# Annotated walk-through: a helical minibinder against a DUF6633 family protein from *Phocaeicola vulgatus*

Target sequence: MVTKSILAMYPTIKDFMKEYNPNRQTIIASEPEKCFFGNSPTLAILNNVYGNNAAAAWLVPELYEISIFCGLKELPDQDQLIKTAKIISYHYHWLKVDELQLFFFRFCASCYKQFYSYYNPQIILQSLQDFIRERTAVYQRKENEERWKQYEIAQRNAITYEEYERIKPFMGIDKSI

Starting binder sequence: MSKEKLEELAEKILQEAVKEYLEGMKELRKSDPITKEKLEEAREKAIISYADKVEKERKKLKK

Computed backbone of the complex, before any changes:
Amino acid sequence: MVTKSILAMYPTIKDFMKEYNPNRQTIIASEPEKCFFGNSPTLAILNNVYGNNAAAAWLVPELYEISIFCGLKELPDQDQLIKTAKIISYHYHWLKVDELQLFFFRFCASCYKQFYSYYNPQIILQSLQDFIRERTAVYQRKENEERWKQYEIAQRNAITYEEYERIKPFMGIDKSI
Amino acid sequence: MSKEKLEELAEKILQEAVKEYLEGMKELRKSDPITKEKLEEAREKAIISYADKVEKERKKLKK
């Protein structure tokens, strides 16, 4: 279902990465709600659509660019990047690419743990845990807001308890909400 | 081809694509100073070239 929509917009991983490239991290950071609640694909969907290792392949330039930004004395080598990308792809396959780009931006903005002089993938992974705690709070707040909206709608449309009791025997209730 | 051999080839393709990407980025860093916009454009082209290699080699695995 989501797979067909992604292929319609981005027939190849190249087409996808033209849009979802590291420069986008700065652009989407001003709209965190779109990152969390939008329709960008998860890492798992990238693998389903474009083949195994597609998510890892997508992550490599994203990770390399944040390493350049952080001003490391030694940038990560191939093995470090691929292993980091595969760990993220495997353990966090349920994260959307917009959420990951938001995380990378916030990591570079020192919202989480920081590199010192050398690439340390464990710092990225620990920071990702911090991001996931934030994400949990954001999703919980959204659920509470939706429950409150539904409560308000019910109040506007409510039948009093007395009205409900009078019409209850005659109702075939259609739950079309 | 067996599932294990396909996975091994897919891994080799990823490794080679990343190697070429990093080599290109290292050469870019050795370039004479250029404008910030031209540097960002060159980095974007490197990512697109990398993505193209990943896609072309992946197509060979499917057929």
């Amino acid at each position: 279902m989501v797979t067909k929509s992604i292929l319609a917009m981005y027939p190849t991983i190249k087409d996808f990465m033209k849009e979802y490239n590291p420069n986008r991290q700065t652009i989407i950071a001003s709209e965190p709600e779109k990152c969390f609640f939008g329709n960008s694909p998860t890492l798992a969907i990238l693998n389903n659509v474009y083949g195994n290792n597609a998510a890892a392949a997508w992550l490599v330039p994203e990770l390399y660019e944040i390493s350049i930004f952080c001003g490391l004395k030694e940038l990560p080598d191939q093995d470090q990047l691929i292993k980091t990308a595969k760990i993220i792809s495997y353990h966090y396959h349920w994260l959307k690419v917009d959420e990951l780009q938001l995380f990378f931006f916030r990591f570079c903005a020192s919202c989480y743990k920081q590199f010192y002089s050398y690439y340390n993938p464990q710092i990225i992974l620990q920071s990702l845990q911090d991001f996931i705690r934030e994400r949990t709070a954001v999703y919980q707040r959204k659920e509470n807001e939706e429950r409150w909206k539904q409560y308000e709608i019910a109040q506007r449309n409510a039948i009093t308890y007395e009205e409900y009791e009078r019409i209850k025997p005659f109702m075939g209730i259609d739950k079309s909400i | 081809m067996s599932k294990e051999k396909l996975e091994e080839l897919a891994e080799k393709i990823l490794q080679e694509a990343v190697k070429e990407y990093l080599e290109g980025m290292k050469e870019l860093r050795k370039s004479d100073p250029i404008t910030k916009e031209k540097l960002e454009e060159a980095r974007e082209k490197a990512i697109i070239s990398y993505a193209d290699k990943v896609e072309k080699e992946r197509k060979k695995l499917k057929k």

All structures and binding changes described here are a computational model's predictions; none of them was measured.

## 1. Leu14Met + Gln15Asn + Ala51Leu

In the parent sequence, here the starting binder, Leu14 on helix 1 packed against the target's Asn53 and Ala57. Its neighbor Gln15 hydrogen-bonded to Gln78 through both backbone and side chain and leaned on Ile82. On helix 2, Ala51 sat against Lys14 and Met17. Applied to this binder, the three swaps are predicted to be detrimental to binding the target. Met14 kept its contacts and added Ala56, and Leu51 moved over to Ala57, but Asn15 held Gln78 only through its backbone. The shorter asparagine side chain may have cost something, though three swaps made together cannot be separated.

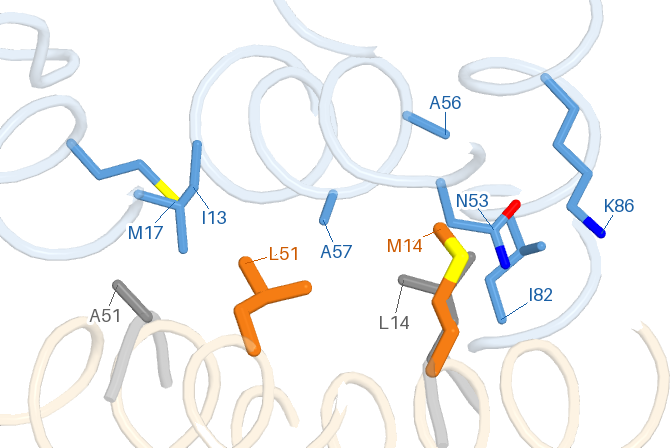
Leu14Met and Ala51Leu in close-up (old side chain gray, new one orange, target residues blue), near target residues Met17, Asn53, Ala56 and Ala57. Only one of the repeated predictions is pictured each time, with dashes for its possible hydrogen bonds; the description keeps to bonds found in a majority of the models.

## 2. Glu55Ile

Glu55, toward the end of helix 2, packed along the target's Thr12 and Ile13. The Glu55Ile variant is flagged as probably looser than the parent sequence, according to the model. Ile55 rested on the target's Tyr50 instead, and elsewhere the binder's Glu44 lost its hydrogen bond to Asn23. Isoleucine is shorter than glutamate and carries no charge, so it may simply have been a poorer fit for this partly polar edge.

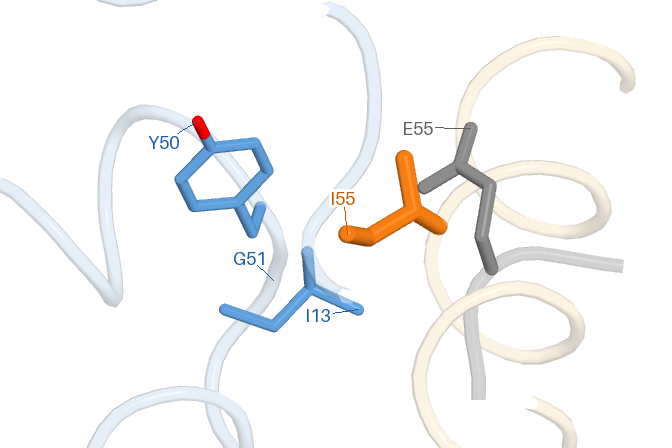
Glu55Ile, with target residues Ile13, Tyr50 and Gly51.

## 3. Lys19His + Met25Gly + Ala51Tyr

The parent's Lys19 only grazed the target's Gln78. Met25, lower on helix 1, packed on Tyr64, and Ala51 lay against Lys14 and Met17. The binder bearing these three swaps is predicted to stick to the target much worse than the parent sequence. The model could not settle on a reliable bound structure, so there are no new contacts to read. Glycine offers no side chain to Tyr64 and tends to loosen helices, which makes it one suspect among three.

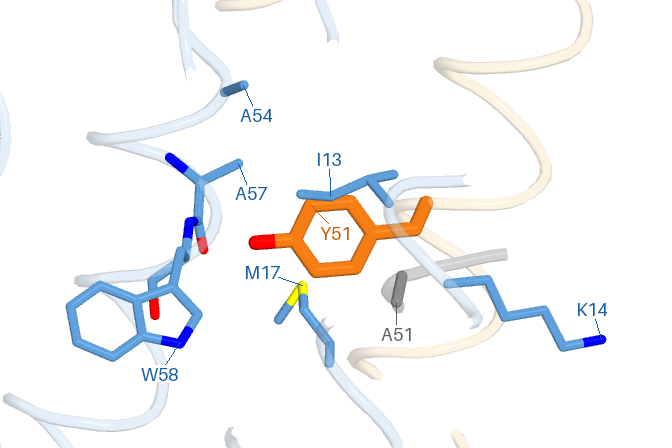
Ala51Tyr, with target residues Ile13, Lys14, Met17 and Ala57.

## 4. Tyr21Trp + Tyr50Leu + Val54Leu

The binder's Tyr21 packed on the target's Val60, Pro61 and Tyr64. Its Tyr50 covered Met17, Ala57 and Pro61 while its side chain hydrogen-bonded to the backbone of Ala57, and Val54 also touched Ala57. If these swaps are engineered into this binder, the target is expected to find it a looser partner. Trp21 and Leu54 kept their predecessors' contacts. Leu50 held Met17 and Pro61 but lost Ala57 and the hydrogen bond, which a purely apolar side chain cannot make. That is a plausible cause, not an isolated one.

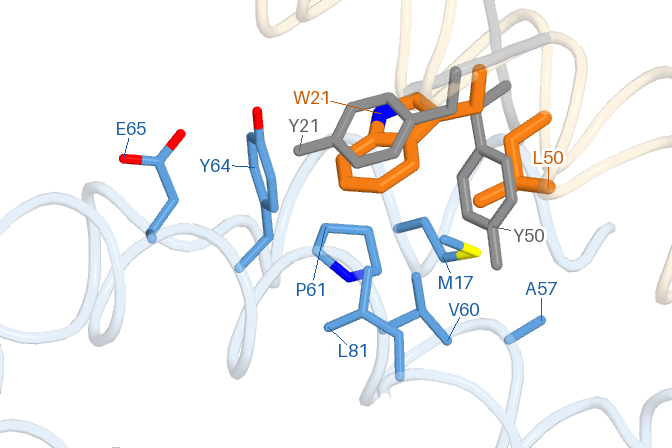
Tyr21Trp and Tyr50Leu, with target residues Met17, Ala57, Val60, Pro61 and Tyr64.

## 5. Ala51Glu

This swap returned to Ala51, the small residue against Lys14 and Met17, and tried it alone. From what the model says, Ala51Glu likely diminishes binding. Glu51 did find partners, hydrogen-bonding to Thr12 and packing on Thr12 and Ile13. Meanwhile the binder's Ile47 lost its packing on Pro22 and Pro61. The larger, charged side chain may have gained its own contacts at the expense of its neighbors'.

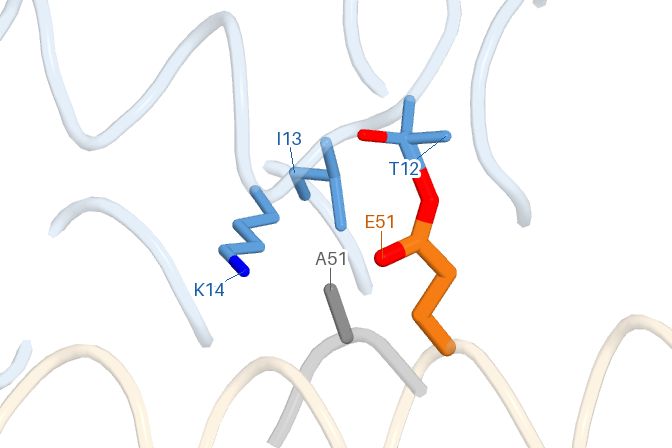
Ala51Glu, with target residues Thr12, Ile13 and Lys14.

## 6. Val18Ser + Leu22Tyr + Met25Leu

These three residues line the face of helix 1 that meets the target. Val18 packed on Val60, Gln78 and Ile82; Leu22 on Tyr64, Gln78 and Leu81; Met25 on Tyr64. In this variant, the bond with the target is predicted to be far weaker than in the parent sequence. Ser18 kept only Ile82. Tyr22 held Tyr64, gained Pro76 and hydrogen-bonded to that residue's backbone, but let go of Gln78 and Leu81. Leu25 still met Tyr64. Small, polar serine probably fills an apolar surface poorly, though the swaps were not tested singly.

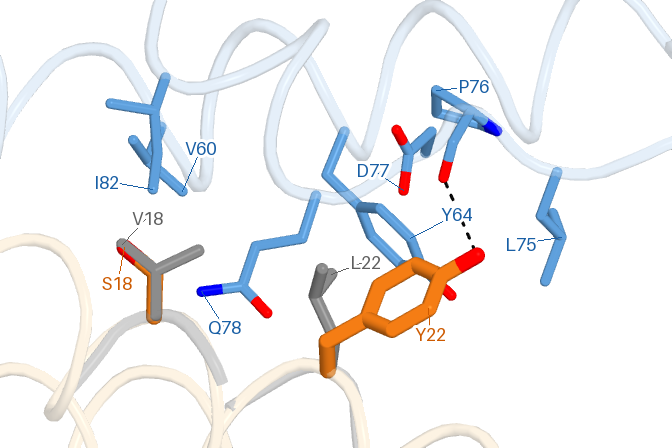
Val18Ser and Leu22Tyr, with target residues Val60, Tyr64, Pro76, Gln78 and Ile82.

## 7. Leu14Tyr + Glu55Arg + Arg58Glu

Leu14 packed on Asn53 and Ala57, and Glu55 on Thr12 and Ile13. Arg58, near the end of helix 2, packed on the target's Tyr50 and hydrogen-bonded to its backbone. Applied to this binder, the trio is predicted to be strongly detrimental to binding the target. No trustworthy bound structure emerged, so the contacts cannot explain why. Tyrosine is much bulkier than leucine and may have been crowded at position 14, but the two charge reversals are equally open to suspicion.

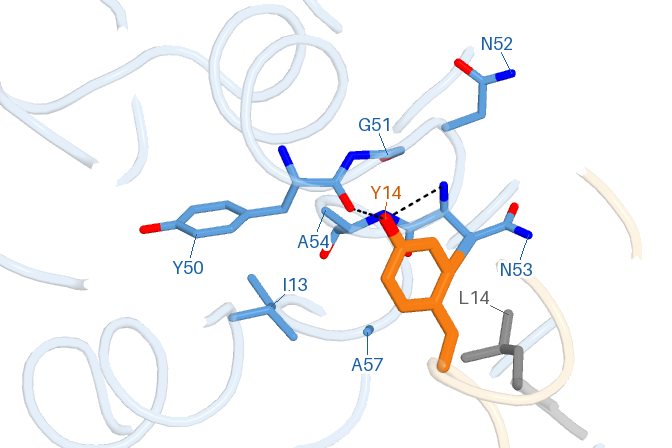
Leu14Tyr, with target residues Tyr50, Asn53, Ala54 and Ala57.

## 8. Ile47Tyr

Ile47, midway along helix 2, packed on the target's Pro22 and Pro61. The Ile47Tyr variant is flagged as probably tighter than the parent sequence, by the model's reckoning. Tyr47 kept both prolines, added Met17 and Asn21, and hydrogen-bonded through its side chain to the backbones of Met17 and Tyr20. An aromatic ring with a hydroxyl can pack and hydrogen-bond at once, which probably suits this mixed surface. As the swap was made alone, the predicted gain belongs to it. Ile47Tyr was carried forward into a new parent sequence.

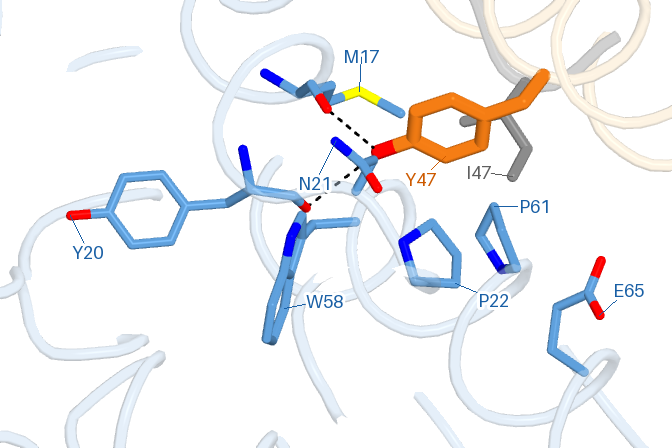
Ile47Tyr, with target residues Met17, Tyr20, Asn21, Pro22 and Pro61.

## 9. Tyr47Asn + Glu55Met + Arg58Ile

In the new parent, Tyr47 had the contacts just described. Glu55 packed on Thr12, Ile13 and Lys14 and hydrogen-bonded to the backbone of Ile13, while Arg58 still held the target's Tyr50. The binder bearing these swaps is predicted to stick to the target worse than the parent sequence. Met55 kept its packing without the hydrogen bond, and Ile58 moved to Ile13. Asn47 made only slight contact with Pro22, Pro61 and Glu65. Asparagine is small and has no ring, so the lost packing at 47 is a likely contributor.

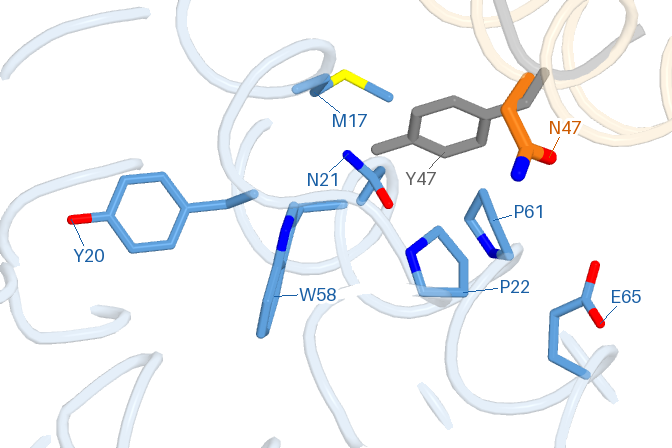
Tyr47Asn, with target residues Met17, Tyr20, Asn21, Pro22 and Pro61.

## 10. Glu11Tyr + Tyr47Lys + Glu55Leu

Glu11, near the start of helix 1, formed a salt bridge with the target's Lys86. Tyr47 and Glu55 touched the target as in the previous trial's parent. If these three swaps are engineered into this binder, the target is expected to find it a much looser partner. Again the model gave no dependable bound structure. Tyrosine cannot replace a salt bridge to Lys86, which may be part of the story, but the other two swaps also removed side chains that had been making contacts.

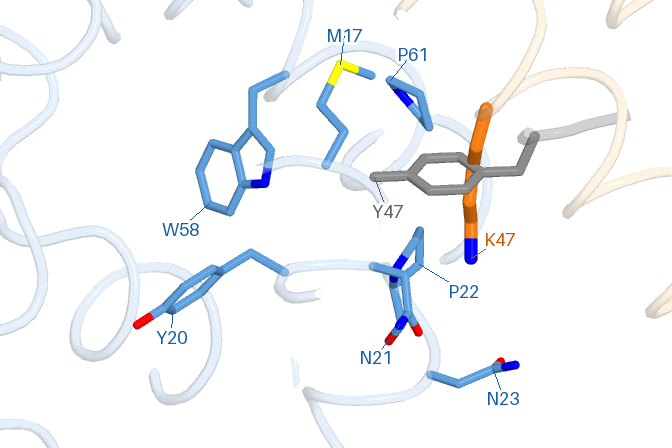
Tyr47Lys, with target residues Met17, Tyr20, Asn21, Pro22 and Pro61.

## 11. Ile48Val

Ile48 on helix 2 packed against the target's Lys18 and nothing else. From what the model says, Ile48Val likely has no effect on binding. Val48 brushed lightly against Lys14 instead. The two side chains are so alike, and the contact so small, that little was probably at stake. The parent sequence stayed as it was.

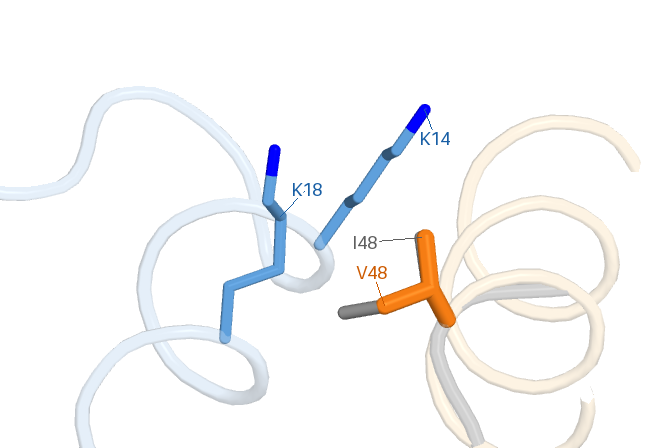
Ile48Val, with target residues Lys14 and Lys18.

## 12. Glu16Arg

Glu16 on helix 1 made only marginal contact with the target's Gln78. In the Glu16Arg variant, the bond with the target is predicted to be about as strong as in the parent sequence. Arg16 had no lasting contact with the target, and the binder's Tyr21 lost its packing on Tyr64. Even a full charge reversal seems to matter little here, probably because the side chain lies at the margin. The swap was not carried forward.

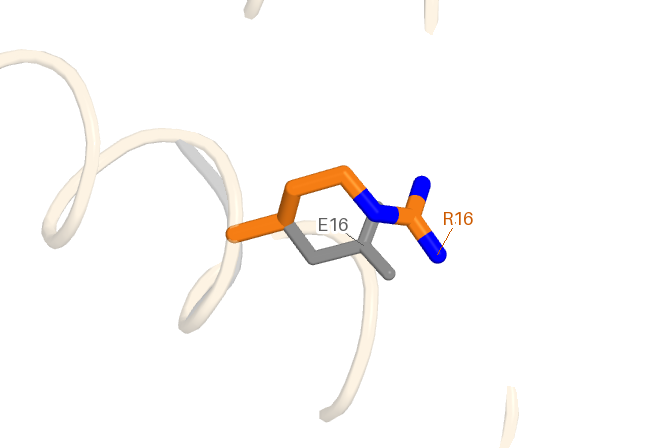
Glu16Arg, a position with no target residue close enough to draw.

## 13. Leu14Ser + Arg43Lys + Tyr50Phe

Leu14 now packed on Asn53, Ala57 and Ile82. Arg43 on helix 2 formed a salt bridge with Glu65, and the binder's Tyr50 still combined packing on Met17, Ala57 and Pro61 with its hydrogen bond to Ala57's backbone. Applied to this binder, the three swaps are predicted to be severely detrimental to binding the target. Lys43 preserved the salt bridge, and Phe50 preserved the packing but not the hydrogen bond. Ser14 barely reached Asn53. Losing leucine's apolar bulk probably hurt, alongside the missing hydroxyl at 50.

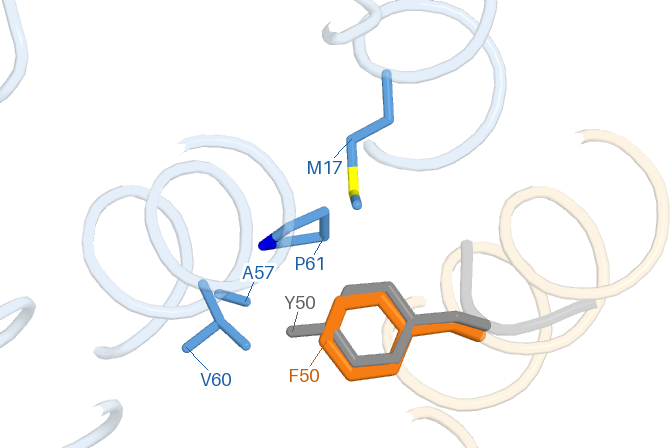
Tyr50Phe, with target residues Met17, Ala57, Val60 and Pro61.

## 14. Lys19Ser + Val54Ala + Arg58Gln

Lys19 skimmed Gln78, Val54 packed on Ile13 and Ala57, and Arg58 packed on the target's Tyr50 and hydrogen-bonded to its backbone. This triple variant is flagged as probably looser than the parent sequence, on the model's evidence. Ser19 skimmed Gln78 as before, while Ala54 and Gln58 had no steady contact at all. The binder also shifted on the target, and Tyr47 lost both of its hydrogen bonds. The shorter side chains at 54 and 58 may have given up too much reach.

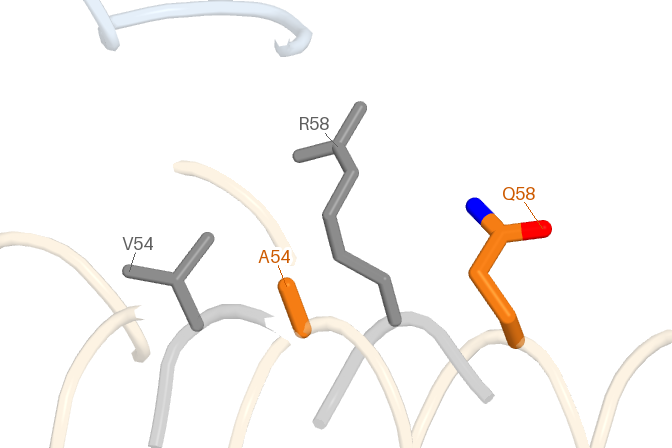
Val54Ala and Arg58Gln, with no target residue close enough to draw.

## 15. Tyr50Trp

Here the binder's Tyr50, with its packing and its hydrogen bond to the backbone of Ala57, was changed alone. The binder bearing Tyr50Trp is predicted to stick to the target worse than the parent sequence. Trp50 packed only on Ala57, the hydrogen bond was gone, and the binder shifted, costing Tyr47 its hydrogen bonds. Tryptophan is larger than tyrosine and was probably not accommodated in the same place.

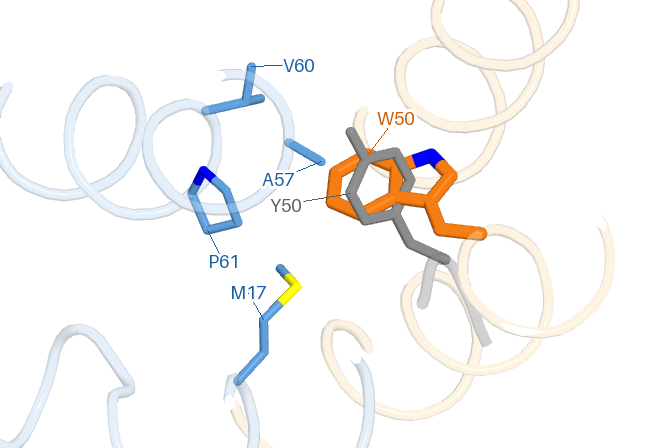
Tyr50Trp, with target residues Met17, Ala57, Val60 and Pro61.

## 16. Ile48Leu

Position 48 came up again, with Ile48 still resting on Lys18. If Ile48Leu is engineered into this binder, the target is expected to find it a looser partner. Leu48 packed on Lys14, the binder shifted, and Tyr47 lost its hydrogen bonds, while Tyr21 gained one to Glu65. The contacts at position 48 itself do not account for the result.

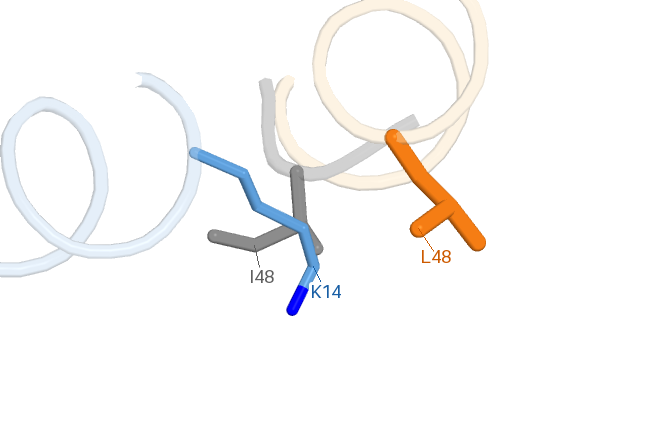
Ile48Leu, with target residue Lys14.

## 17. Ala10Glu + Asp52Gln + Glu55Lys

Ala10, at the start of helix 1, hardly met Asn53. Asp52 packed on Lys14 and formed a salt bridge with it, and Glu55 packed on Thr12, Ile13 and Lys14 with a hydrogen bond to Ile13's backbone. From what the model says, this trio likely enhances binding. Glu10 packed on and hydrogen-bonded to Asn52, whereas Gln52 lost contact and Lys55 only grazed Pro11. The binder shifted: Tyr21 gained a hydrogen bond to Glu65, and Tyr47 gave up those to Met17 and Tyr20. Glu10's polar match with Asn52 may help, but the credit cannot be divided. All three swaps were carried forward.

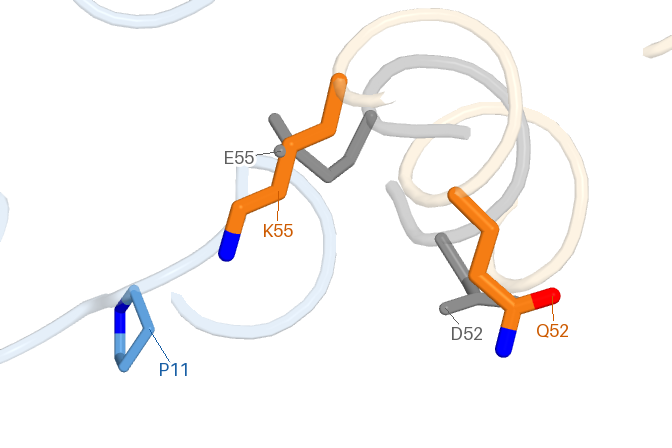
Asp52Gln and Glu55Lys, with target residue Pro11.

## 18. Ile48Met

In this newest parent, Ile48 packed on Lys14. In the Ile48Met variant, the bond with the target is predicted to be about as strong as in the parent sequence. Met48 packed on the same lysine, and the binder's Glu40 came to rest on Lys18. One apolar side chain probably stood in for another. The parent was kept.

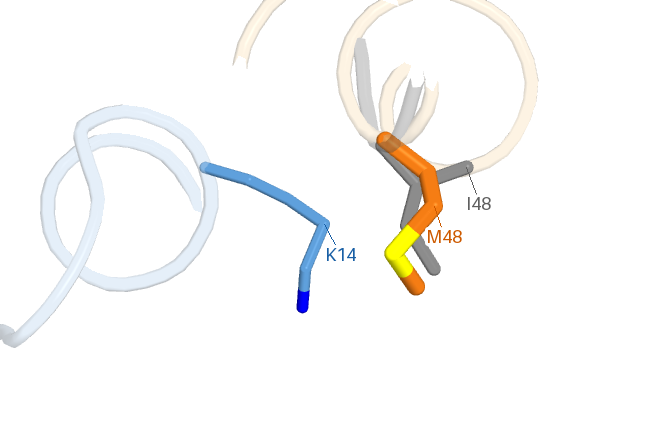
Ile48Met, with target residue Lys14.

## 19. Gln15Asn + Ile48Met + Arg58Ile

Gln15 hydrogen-bonded to Gln78 through backbone and side chain, Ile48 packed on Lys14, and Arg58 packed on the target's Tyr50 and Gly51. Applied to this binder, the three swaps are predicted to be detrimental to binding the target. Asn15 kept both hydrogen bonds and added Ile82, Met48 touched Lys14 and Lys18, and Ile58 packed on Ile13 and Tyr50. The binder shifted again; Tyr47 regained its bonds to Met17 and Tyr20, but Tyr21 lost Glu65. These contacts give no clear reason for the loss. Ile48Met alone looked neutral, so suspicion falls on the other two swaps or on the combination.

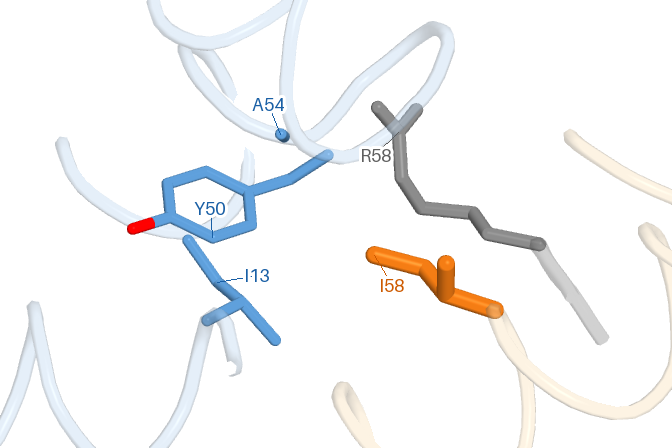
Arg58Ile, with target residues Ile13, Tyr50 and Ala54.

## The best design

The best design overall was the parent sequence left after the last trial: the starting binder plus Ile47Tyr, Ala10Glu, Asp52Gln and Glu55Lys. It is predicted to bind far better than the start.

Final binder sequence: MSKEKLEELEEKILQEAVKEYLEGMKELRKSDPITKEKLEEAREKAYISYAQKVKKERKKLKK

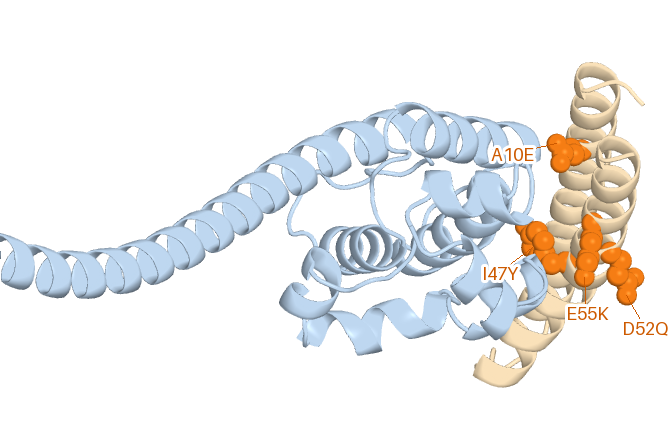
The whole final complex, target pale blue and binder pale orange, with the side chains that differ from the start shown as orange spheres.

## What this target wants from a binder

The predictions favor a helix 1 with a continuous apolar face. Leu14, Val18, Tyr21, Leu22 and Met25 cover Ala57, Val60, Pro61, Tyr64 and Leu81. Every group of swaps that touched this face lost, although none of these positions was tested alone. Around it, polar partners appear useful: Glu11 for Lys86, Gln15 for Gln78 and, less certainly, Glu10 for Asn52.

On helix 2, tyrosine is favored at 47 and 50, where the target offers both apolar surface and backbone to hydrogen-bond. The evidence is firmest for Ile47Tyr and against Tyr50Trp, each tested alone. In the final model Tyr47 makes the hydrogen bond to Ala57's backbone that Tyr50 made at the start, so the pair matters more than any single bond. A positive charge at 43 suits Glu65.

Position 51 seems best kept small: glutamate alone was predicted to weaken binding, and the larger leucine and tyrosine appeared only in losing groups. Arginine at 58 is worth keeping, since every group that replaced it lost, though never in isolation. Position 55 is less clear, because isoleucine alone looked worse while lysine belonged to a winning trio. Positions 16 and 48 look more forgiving, but leucine at 48 was predicted to hurt.

What to avoid, on these predictions, is trimming or adding polarity to the apolar face, crowding Ala51, and judging a swap by its own contacts alone, since several shifted the whole binder.